Student: What is the target, and where does the binder sit?

Tutor: It is a CheY-like receiver domain from Pseudomonadota, a fold used in bacterial signalling. The site is a largely hydrophobic helical face with charged edges and neighbouring loops. All structures and effects on binding here are model predictions, untested by any assay.

Student: Here is the target: MASPAKALNGLRILVVEDNFLAAEVIRVVLEDNGYTVVGPVGRVDDGVRLAEAEALDGAVLDVNLNGDRCFPIAETLRGRGVPFMFLTGYDSSSIPAELRDTQRLGKPILEQQLIDAIGDLLAG

And the starting 80-residue minibinder: QPVERFSYEFLLEEARRRMPELEDEPEVRRYFLANLYELVEGVEDDEEYEALMRVVRRVYERLRGSGGWERLLEALRRAR

The predicted pose of the binder on its target:
Amino acid sequence: MASPAKALNGLRILVVEDNFLAAEVIRVVLEDNGYTVVGPVGRVDDGVRLAEAEALDGAVLDVNLNGDRCFPIAETLRGRGVPFMFLTGYDSSSIPAELRDTQRLGKPILEQQLIDAIGDLLAG
Amino acid sequence: QPVERFSYEFLLEEARRRMPELEDEPEVRRYFLANLYELVEGVEDDEEYEALMRVVRRVYERLRGSGGWERLLEALRRAR
């Protein structure tokens, strides 16, 4: 096998997604692949709180959180040196210039694409 | 851009077939379907749809165990 069945303490991934079912899809996929999920949470203020408080190895951030943008969370993570990626909808395109290099994963959220994307994120 | 998308009626029948326990909780079912409708946005073909629905089924099974239903109910209350 290319990877072990389980890591001892699974890398810690913050998940911010306002759609309950999407958030649980991400959680289940990540947990089944040996990650520890922080959250999921659906609101920007909750995301900032966790991004400031938790030990994190990475993050998956939906850009649109009930009409609010995830960018304050991204700024907090950047200040801490925590790598993160954006989940982007079909028409989502208004990412600030300073965040344009951020890894993106398009919706719909497909299991293998998510796993490959998180692996790439953490490898870098 | 997809011209045809999954209708609410189609997803309702899918939920009845795949997750029949939701019939006993109409308000939970309504919330679940609203979230599912958004989740399937952008799905382009049957292969992607089935792959996504397999994960949704895994989620549903997890929600039935280990206090997951309480998390779903809490999320419903926060959405109000």
């Amino acid at each position: 096998m290319a990877s072990p069945a389980k890591a001892l303490n699974g890398l810690r991934i913050l998940v911010v997604e306002d759609n309950f079912l999407a958030a649980e899809v991400i959680r289940v996929v990540l947990e089944d692949n040996g990650y520890t999920v922080v959250g999921p949470v659906g609101r920007v203020d909750d995301g900032v709180r966790l991004a400031e408080a938790e030990a994190l190895d990475g993050a998956v951030l939906d850009v649109n959180l009930n009409g609010d943008r995830c960018f304050p969370i991204a700024e907090t993570l950047r200040g801490r040196g925590v790598p993160f990626m954006f989940l982007t909808g079909y028409d989502s395109s208004s990412i600030p210039a300073e965040l344009r290099d951020t890894q993106r994963l398009g919706k719909p959220i497909l299991e293998q694409q998510l796993i490959d994307a998180i692996g790439d994120l953490l490898a870098g | 851009q997809p011209v045809e998308r999954f209708s609410y009626e189609f997803l309702l029948e899918e939920a009845r077939r795949r997750m029949p326990e939701l019939e006993d909780e109409p308000e939970v079912r309504r919330y679940f379907l609203a979230n599912l409708y958004e989740l399937v946005e952008g799905v382009e073909d049957d292969e992607e749809y089935e792959a996504l629905m397999r994960v949704v089924r895994r989620v549903y099974e997890r929600l039935r165990g280990s206090g997951g239903w309480e998390r779903l109910l809490e999320a419903l209350r926060r959405a109000r």

Tutor: Binder helix 2 meets the target's Asn19, Leu21 and Ala22, helix 3 runs along Val25 and Val28, and helix 4 covers Phe20. Substitutions are always in the binder, and each mutant is built on and compared with the reference, the best design so far.

Student: Would ordering glutamine in place of Arg62 and glutamate in place of Arg78 give me a better binder?

Tutor: No, an equivalent one is predicted, so the reference stays. Arg62 packs on the target's Val28 and pairs with its Asp32, whereas glutamine only grazes Val28. Binder Arg58 also loses Val28 and Glu111, and position 78 makes no lasting contact. Those salt bridges seem dispensable here.

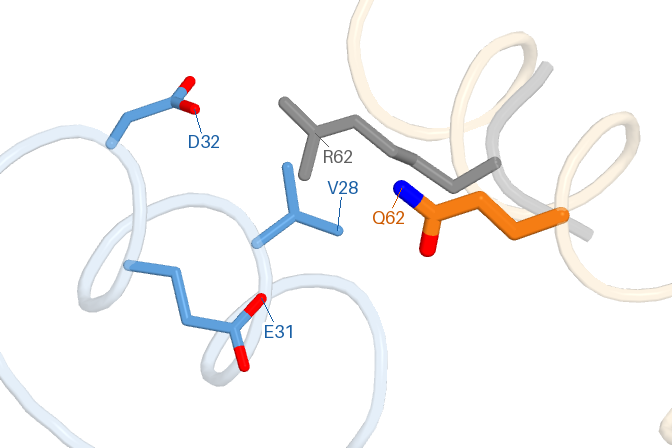
Glutamine in place of Arg62 near Val28, Glu31 and Asp32, with the old side chain gray, the new orange and target residues blue. In every panel, a dashed line is a polar contact in that particular model; the text counts only contacts that most of the models share.

Student: Would you expect tyrosine in place of Leu63 and phenylalanine in place of Leu72 to help engage the target?

Tutor: Yes, they should help, and this becomes the reference. Both leucines pack on the target's Phe20. Tyr63 instead lies against its Glu24 and hydrogen-bonds to it, while Phe72 keeps Phe20, joined by binder Leu76, though Tyr31 lets go. The new polar bond or the aromatic pairing could be responsible.

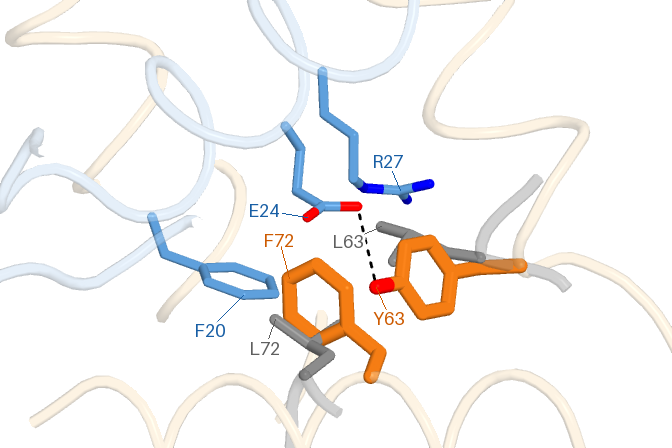
Tyrosine in place of Leu63 and phenylalanine in place of Leu72, with target Phe20, Glu24 and Arg27.

Student: Is the mutant with valine in place of Leu33, leucine in place of Asn35 and phenylalanine in place of Tyr60 worse at binding?

Tutor: No, it is predicted to be better, and becomes the reference. Leu35 gives up asparagine's side-chain hydrogen bonds to the target's Asn19 and Phe20, keeps the backbone bond to Asn19, and packs on Asn19, Phe20 and Leu21. Covering this greasy patch plausibly helps, though positions 33 and 60, without steady target contacts, may contribute indirectly.

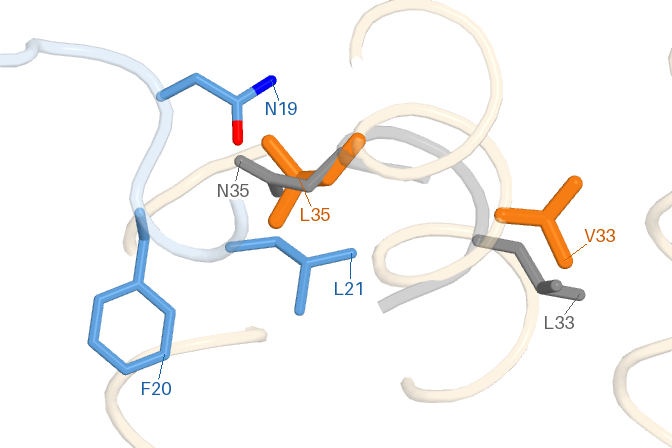
Leucine in place of Asn35 and valine in place of Leu33, with target Asn19, Phe20 and Leu21.

Student: I'm curious whether lysine in place of Leu39 and glutamate in place of Arg58 leave the target bound more firmly.

Tutor: No, much less firmly in the prediction, with no reliable bound arrangement. In the reference, Leu39 covers the target's Leu21 and Ala22, and Arg58 pairs with its Asp32 and Glu111. Burying a charge and facing acids with another acid could each be costly.

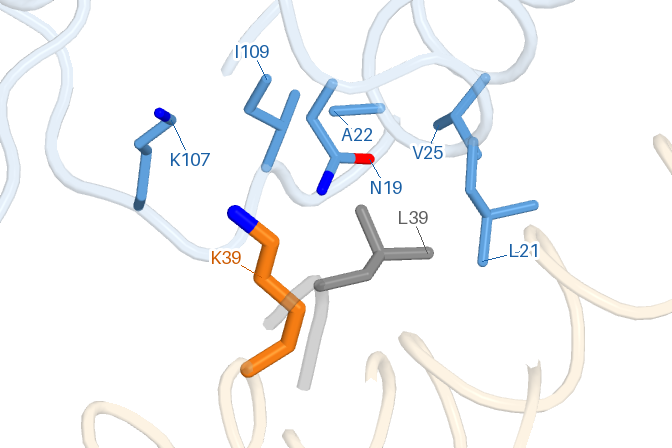
Lysine in place of Leu39, with target Leu21, Ala22 and Val25.

Student: Is the mutant with asparagine in place of Leu35 and glutamate in place of Arg57 predicted to be the better binder?

Tutor: No, it is predicted worse. Asparagine hydrogen-bonds to the backbone of the target's Phe20 and Leu21 but loses leucine's packing on both. Position 57 has no steady contact, so this again suggests that hydrophobic cover matters more at 35, without isolating it.

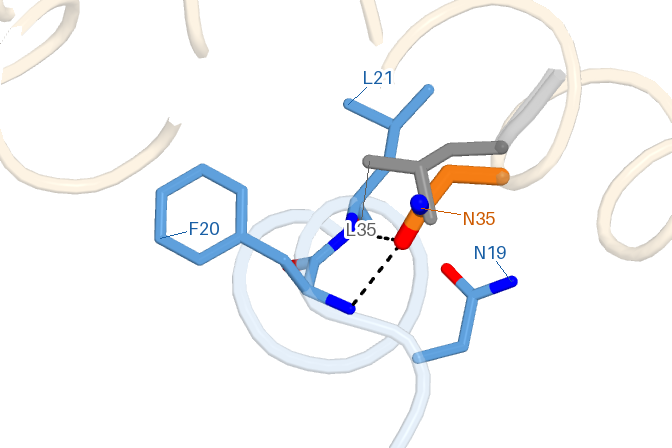
Asparagine in place of Leu35, with target Asn19, Phe20 and Leu21.

Student: Would ordering tyrosine in place of both Leu52 and Phe72 improve on what I have?

Tutor: No, a far worse binder is predicted. Leu52 only brushes the target's Val25 and Ile109, while Tyr52 packs on Ile109 and Leu110 and hydrogen-bonds to the Ile109 backbone. Tyr72 still meets Phe20. These contacts don't explain the drop; crowding or a poorly accommodated hydroxyl might.

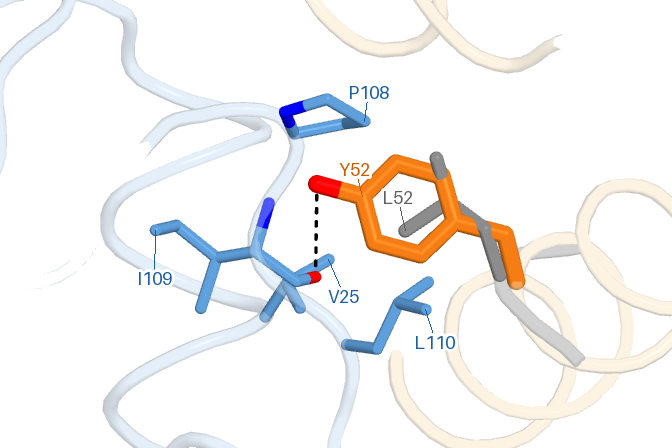
Tyrosine in place of Leu52, with target Val25, Ile109 and Leu110.

Student: Would you expect lysine in place of Leu39 and serine in place of Ala75 to help?

Tutor: No, they should hinder engagement greatly. Lys39 keeps the target's Ala22 but loses Leu21, while Ser75 touches Phe20 as alanine does. Lysine now appears in both this large loss and the earlier one, suggesting that charge suits this nonpolar spot poorly.

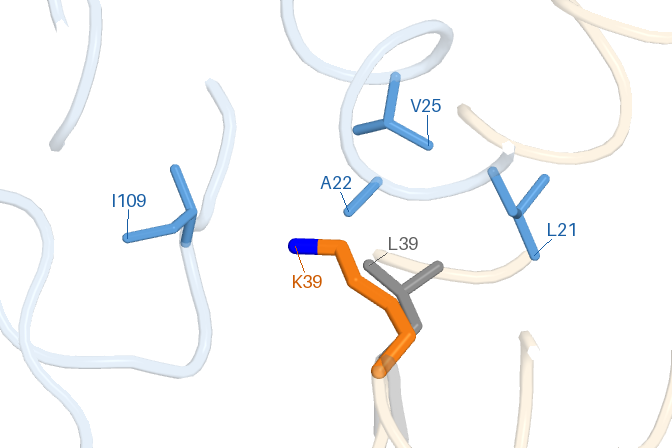
Lysine in place of Leu39, with target Leu21, Ala22 and Ile109.

Student: Is binding worse with threonine in place of Phe32, isoleucine in place of Leu39 and glutamate in place of Arg58?

Tutor: Yes, it is predicted to be far worse, and the model cannot place the binder with confidence. Phe32 and Leu39 normally press on the target's Leu21, and Arg58 complements its acids. Reduced packing and charge repulsion are both plausible, so isoleucine cannot be judged separately.

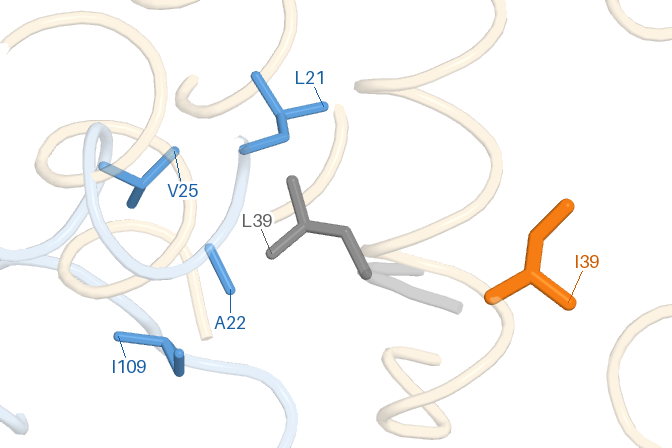
Isoleucine in place of Leu39, laid onto the reference pose, with target Leu21 and Ala22.

Student: I wonder whether alanine in place of Val28, valine in place of Leu39 and glycine in place of Ala75 hold the target more firmly.

Tutor: No, about as firmly in the prediction, so the reference stays. Val39 preserves leucine's contacts with the target's Leu21 and Ala22. Gly75 nearly loses Phe20, and binder position 28 has no steady contact. A smaller hydrophobic residue apparently suffices at 39.

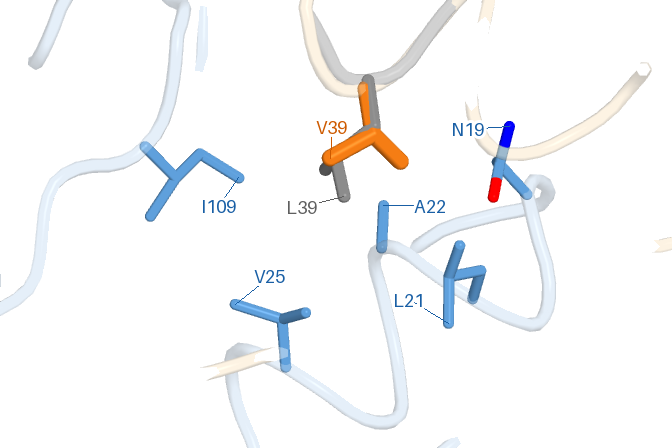
Valine in place of Leu39, with target Leu21, Ala22 and Val25.

Student: Is the mutant with methionine in place of Phe32 and isoleucine in place of Leu52 predicted to be better?

Tutor: No, it is predicted worse. Met32 still packs on the target's Leu21, and Ile52 trades a faint touch on Val25 and Ile109 for packing on Pro108 and Leu110. The contacts give no clear reason, though flexible methionine may fit less snugly than a ring.

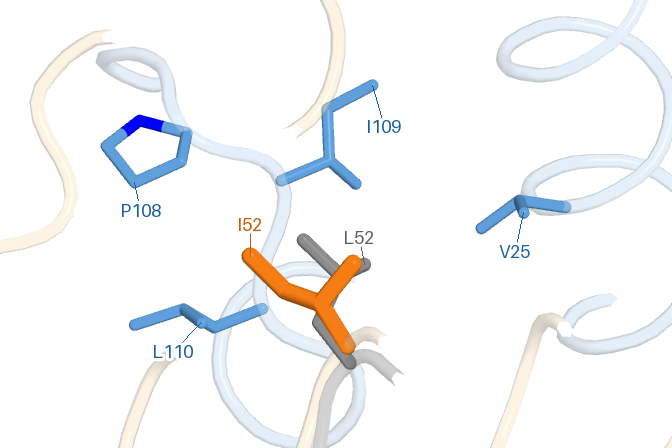
Isoleucine in place of Leu52, with target Pro108, Ile109 and Leu110.

Student: Would ordering tyrosine in place of Glu38 and methionine in place of Leu39 give me a better binder?

Tutor: No, the prediction is a far worse one. Glu38 hydrogen-bonds to the target's Asn19, which tyrosine scarcely reaches. Met39 keeps Leu21 and Ala22 and adds Val25. The lost bond is a likely suspect, but methionine's longer chain may also fit poorly.

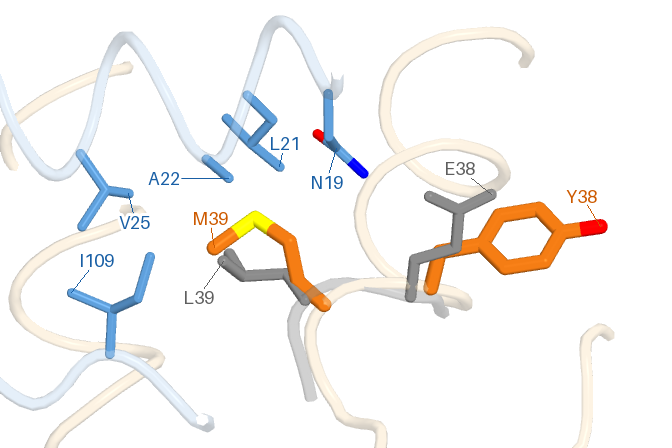
Methionine in place of Leu39 and tyrosine in place of Glu38, with target Asn19, Leu21 and Val25.

Student: Would you expect just alanine in place of Val28 and valine in place of Leu39 to help?

Tutor: No, predicted engagement seems unaffected. Val39 again holds the target's Leu21 and Ala22, with binder position 28 outside the interface. The result is much the same with Gly75 added, so Ala75's contact with Phe20 appears to contribute little.

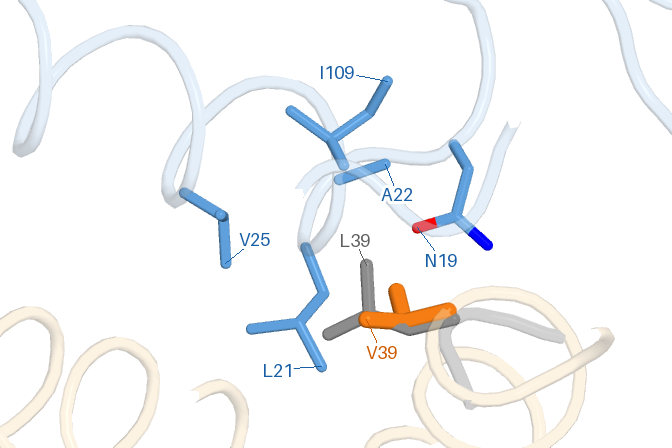
Valine in place of Leu39, with target Asn19, Leu21 and Ala22.

Student: Is the mutant with leucine in place of Phe32, asparagine in place of Arg58 and serine in place of Phe72 worse at binding?

Tutor: Yes, far worse by prediction. Without the rings, positions 32 and 72 hardly reach the target's Leu21 and Phe20, respectively. Asn58 loses Val28 and the salt bridges to Asp32 and Glu111. Binder Tyr63 gains a hydrogen bond to the target's Arg27, apparently too little compensation.

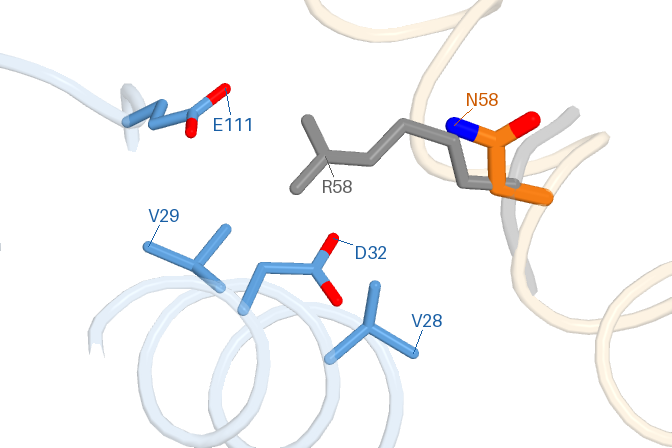
Asparagine in place of Arg58, with target Val28, Asp32 and Glu111.

Student: I'm curious whether isoleucine in place of Leu35 and leucine in place of Glu48 leave the target bound more firmly.

Tutor: No, far less firmly, the model predicts. Ile35 retains the target's Asn19 and Leu21 but loses Phe20, which binder Ala79 now touches. Leu48 packs on Leu110 as glutamate does. Leucine's shape may matter at 35, although removing the charge at 48 could contribute.

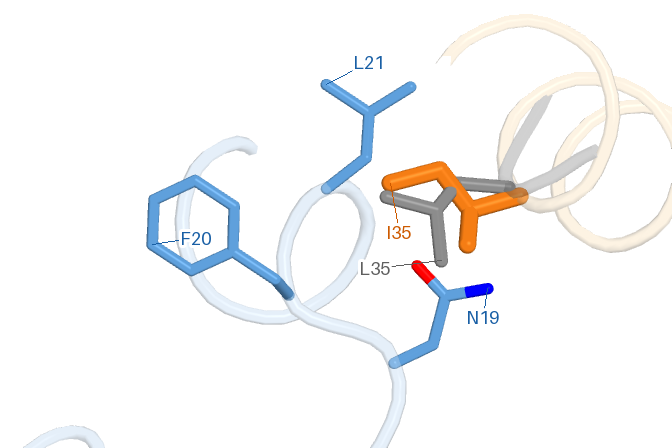
Isoleucine in place of Leu35, with target Asn19, Phe20 and Leu21.

Student: Is the mutant with valine in place of Leu39, glutamine in place of Glu48 and glycine in place of Ala75 predicted to be better?

Tutor: No, it is predicted comparable. Val39 keeps its usual contacts, Gly75 only skims the target's Phe20, and Gln48 still packs on Leu110. Position 48 therefore seems not to need a charge, although it may prefer a polar residue.

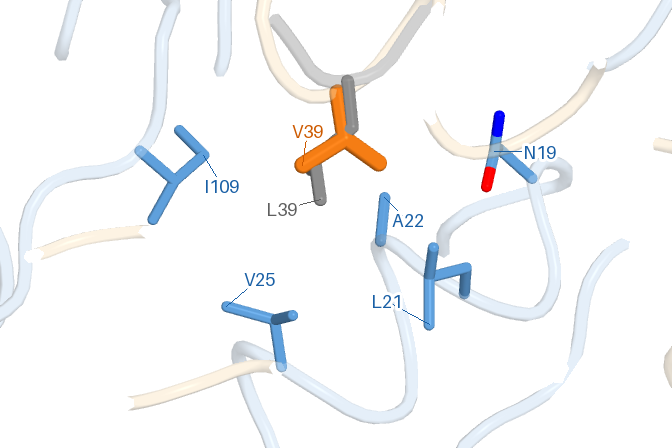
Valine in place of Leu39, with target Leu21, Ala22 and Ile109.

Student: Would ordering threonine in place of Glu38, asparagine in place of Val59 and tryptophan in place of Arg62 give me a better binder?

Tutor: No, a far worse one is predicted, with no dependable docking. In the reference, Glu38 bonds to the target's Asn19, Val59 packs on Glu24, Val25 and Val28, and Arg62 pairs with Glu31 and Asp32. Polar asparagine against those valines may be especially costly, but the effects are inseparable.

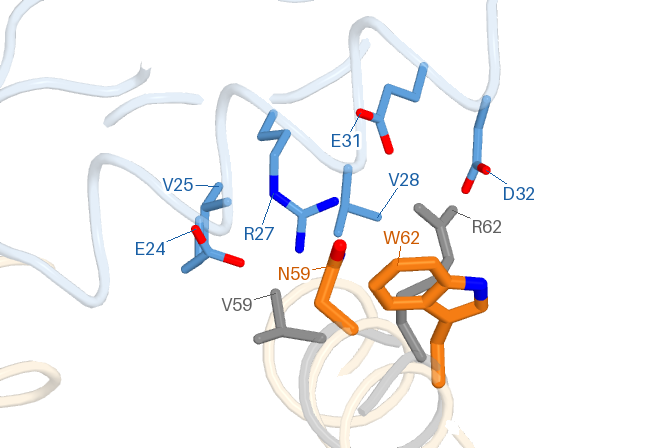
Tryptophan in place of Arg62 and asparagine in place of Val59, laid onto the reference pose, with target Val25, Val28 and Asp32.

Student: Would you expect aspartate in place of Phe32 and valine in place of both Leu39 and Ala75 to help?

Tutor: No, they should hinder engagement severely, and no trustworthy complex emerges. Val39 is tolerated elsewhere, which points to the others. Aspartate would bring charge to where Phe32 covers the target's Leu21, and Val75 might crowd its Phe20.

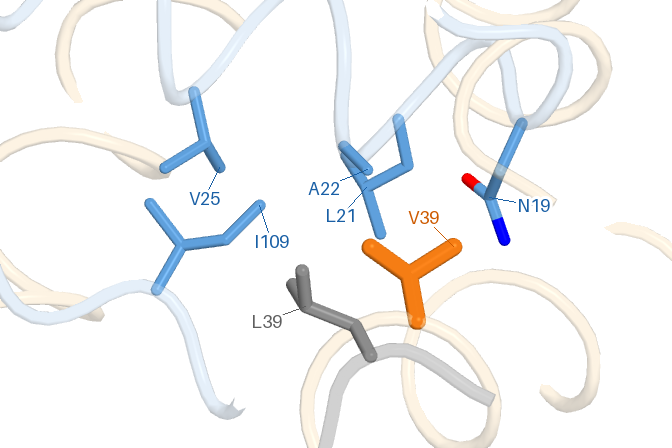
Valine in place of Leu39, laid onto the reference pose, with target Leu21 and Ala22.

Student: Is binding worse with aspartate in place of Glu48 and valine in place of Leu76?

Tutor: No, it is predicted to be equivalent, so the reference stays. The shorter side chains still reach the target's Leu110 and Phe20, respectively, and binder Leu39 adds Val25. Both positions seem to tolerate trimming.

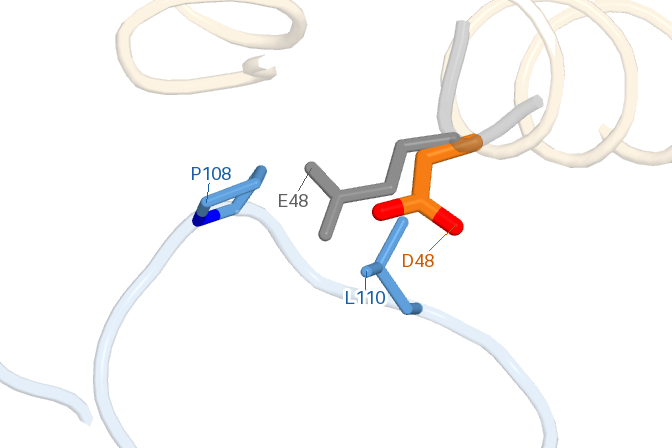
Aspartate in place of Glu48, with target Pro108 and Leu110.

Student: Which design is best overall?

Tutor: The one carrying Val33, Leu35, Phe60, Tyr63 and Phe72, which has a confidently modelled interface and is predicted to bind better than the start: QPVERFSYEFLLEEARRRMPELEDEPEVRRYFVALLYELVEGVEDDEEYEALMRVVRRVFERYRGSGGWERFLEALRRAR

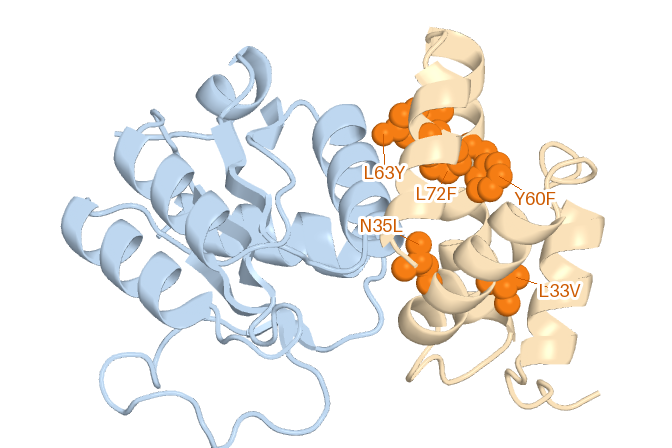
The whole final complex, target pale blue and binder pale orange, with side chains that differ from the start as orange spheres.

Student: So what does this target want from a binder?

Tutor: The predictions favor hydrophobic cover over its Phe20, Leu21 and Ala22, from binder Phe32, Leu35, Leu36, leucine or valine at 39, and Phe72, with Val59 against the target's Val25 and Val28. Around that core, they favor Glu38 and Tyr63 hydrogen-bonding to the target's Asn19 and Glu24, and Arg58 facing its acids. Binder position 48 accepts several polar residues, 62 tolerates glutamine, and 75 and 76 can shrink.

Although the evidence comes from combined substitutions, the predictions argue against charge at binder positions 32 and 39, asparagine or isoleucine at 35, a polar residue at 59, glutamate at 58, and adding contacts at 52 for their own sake.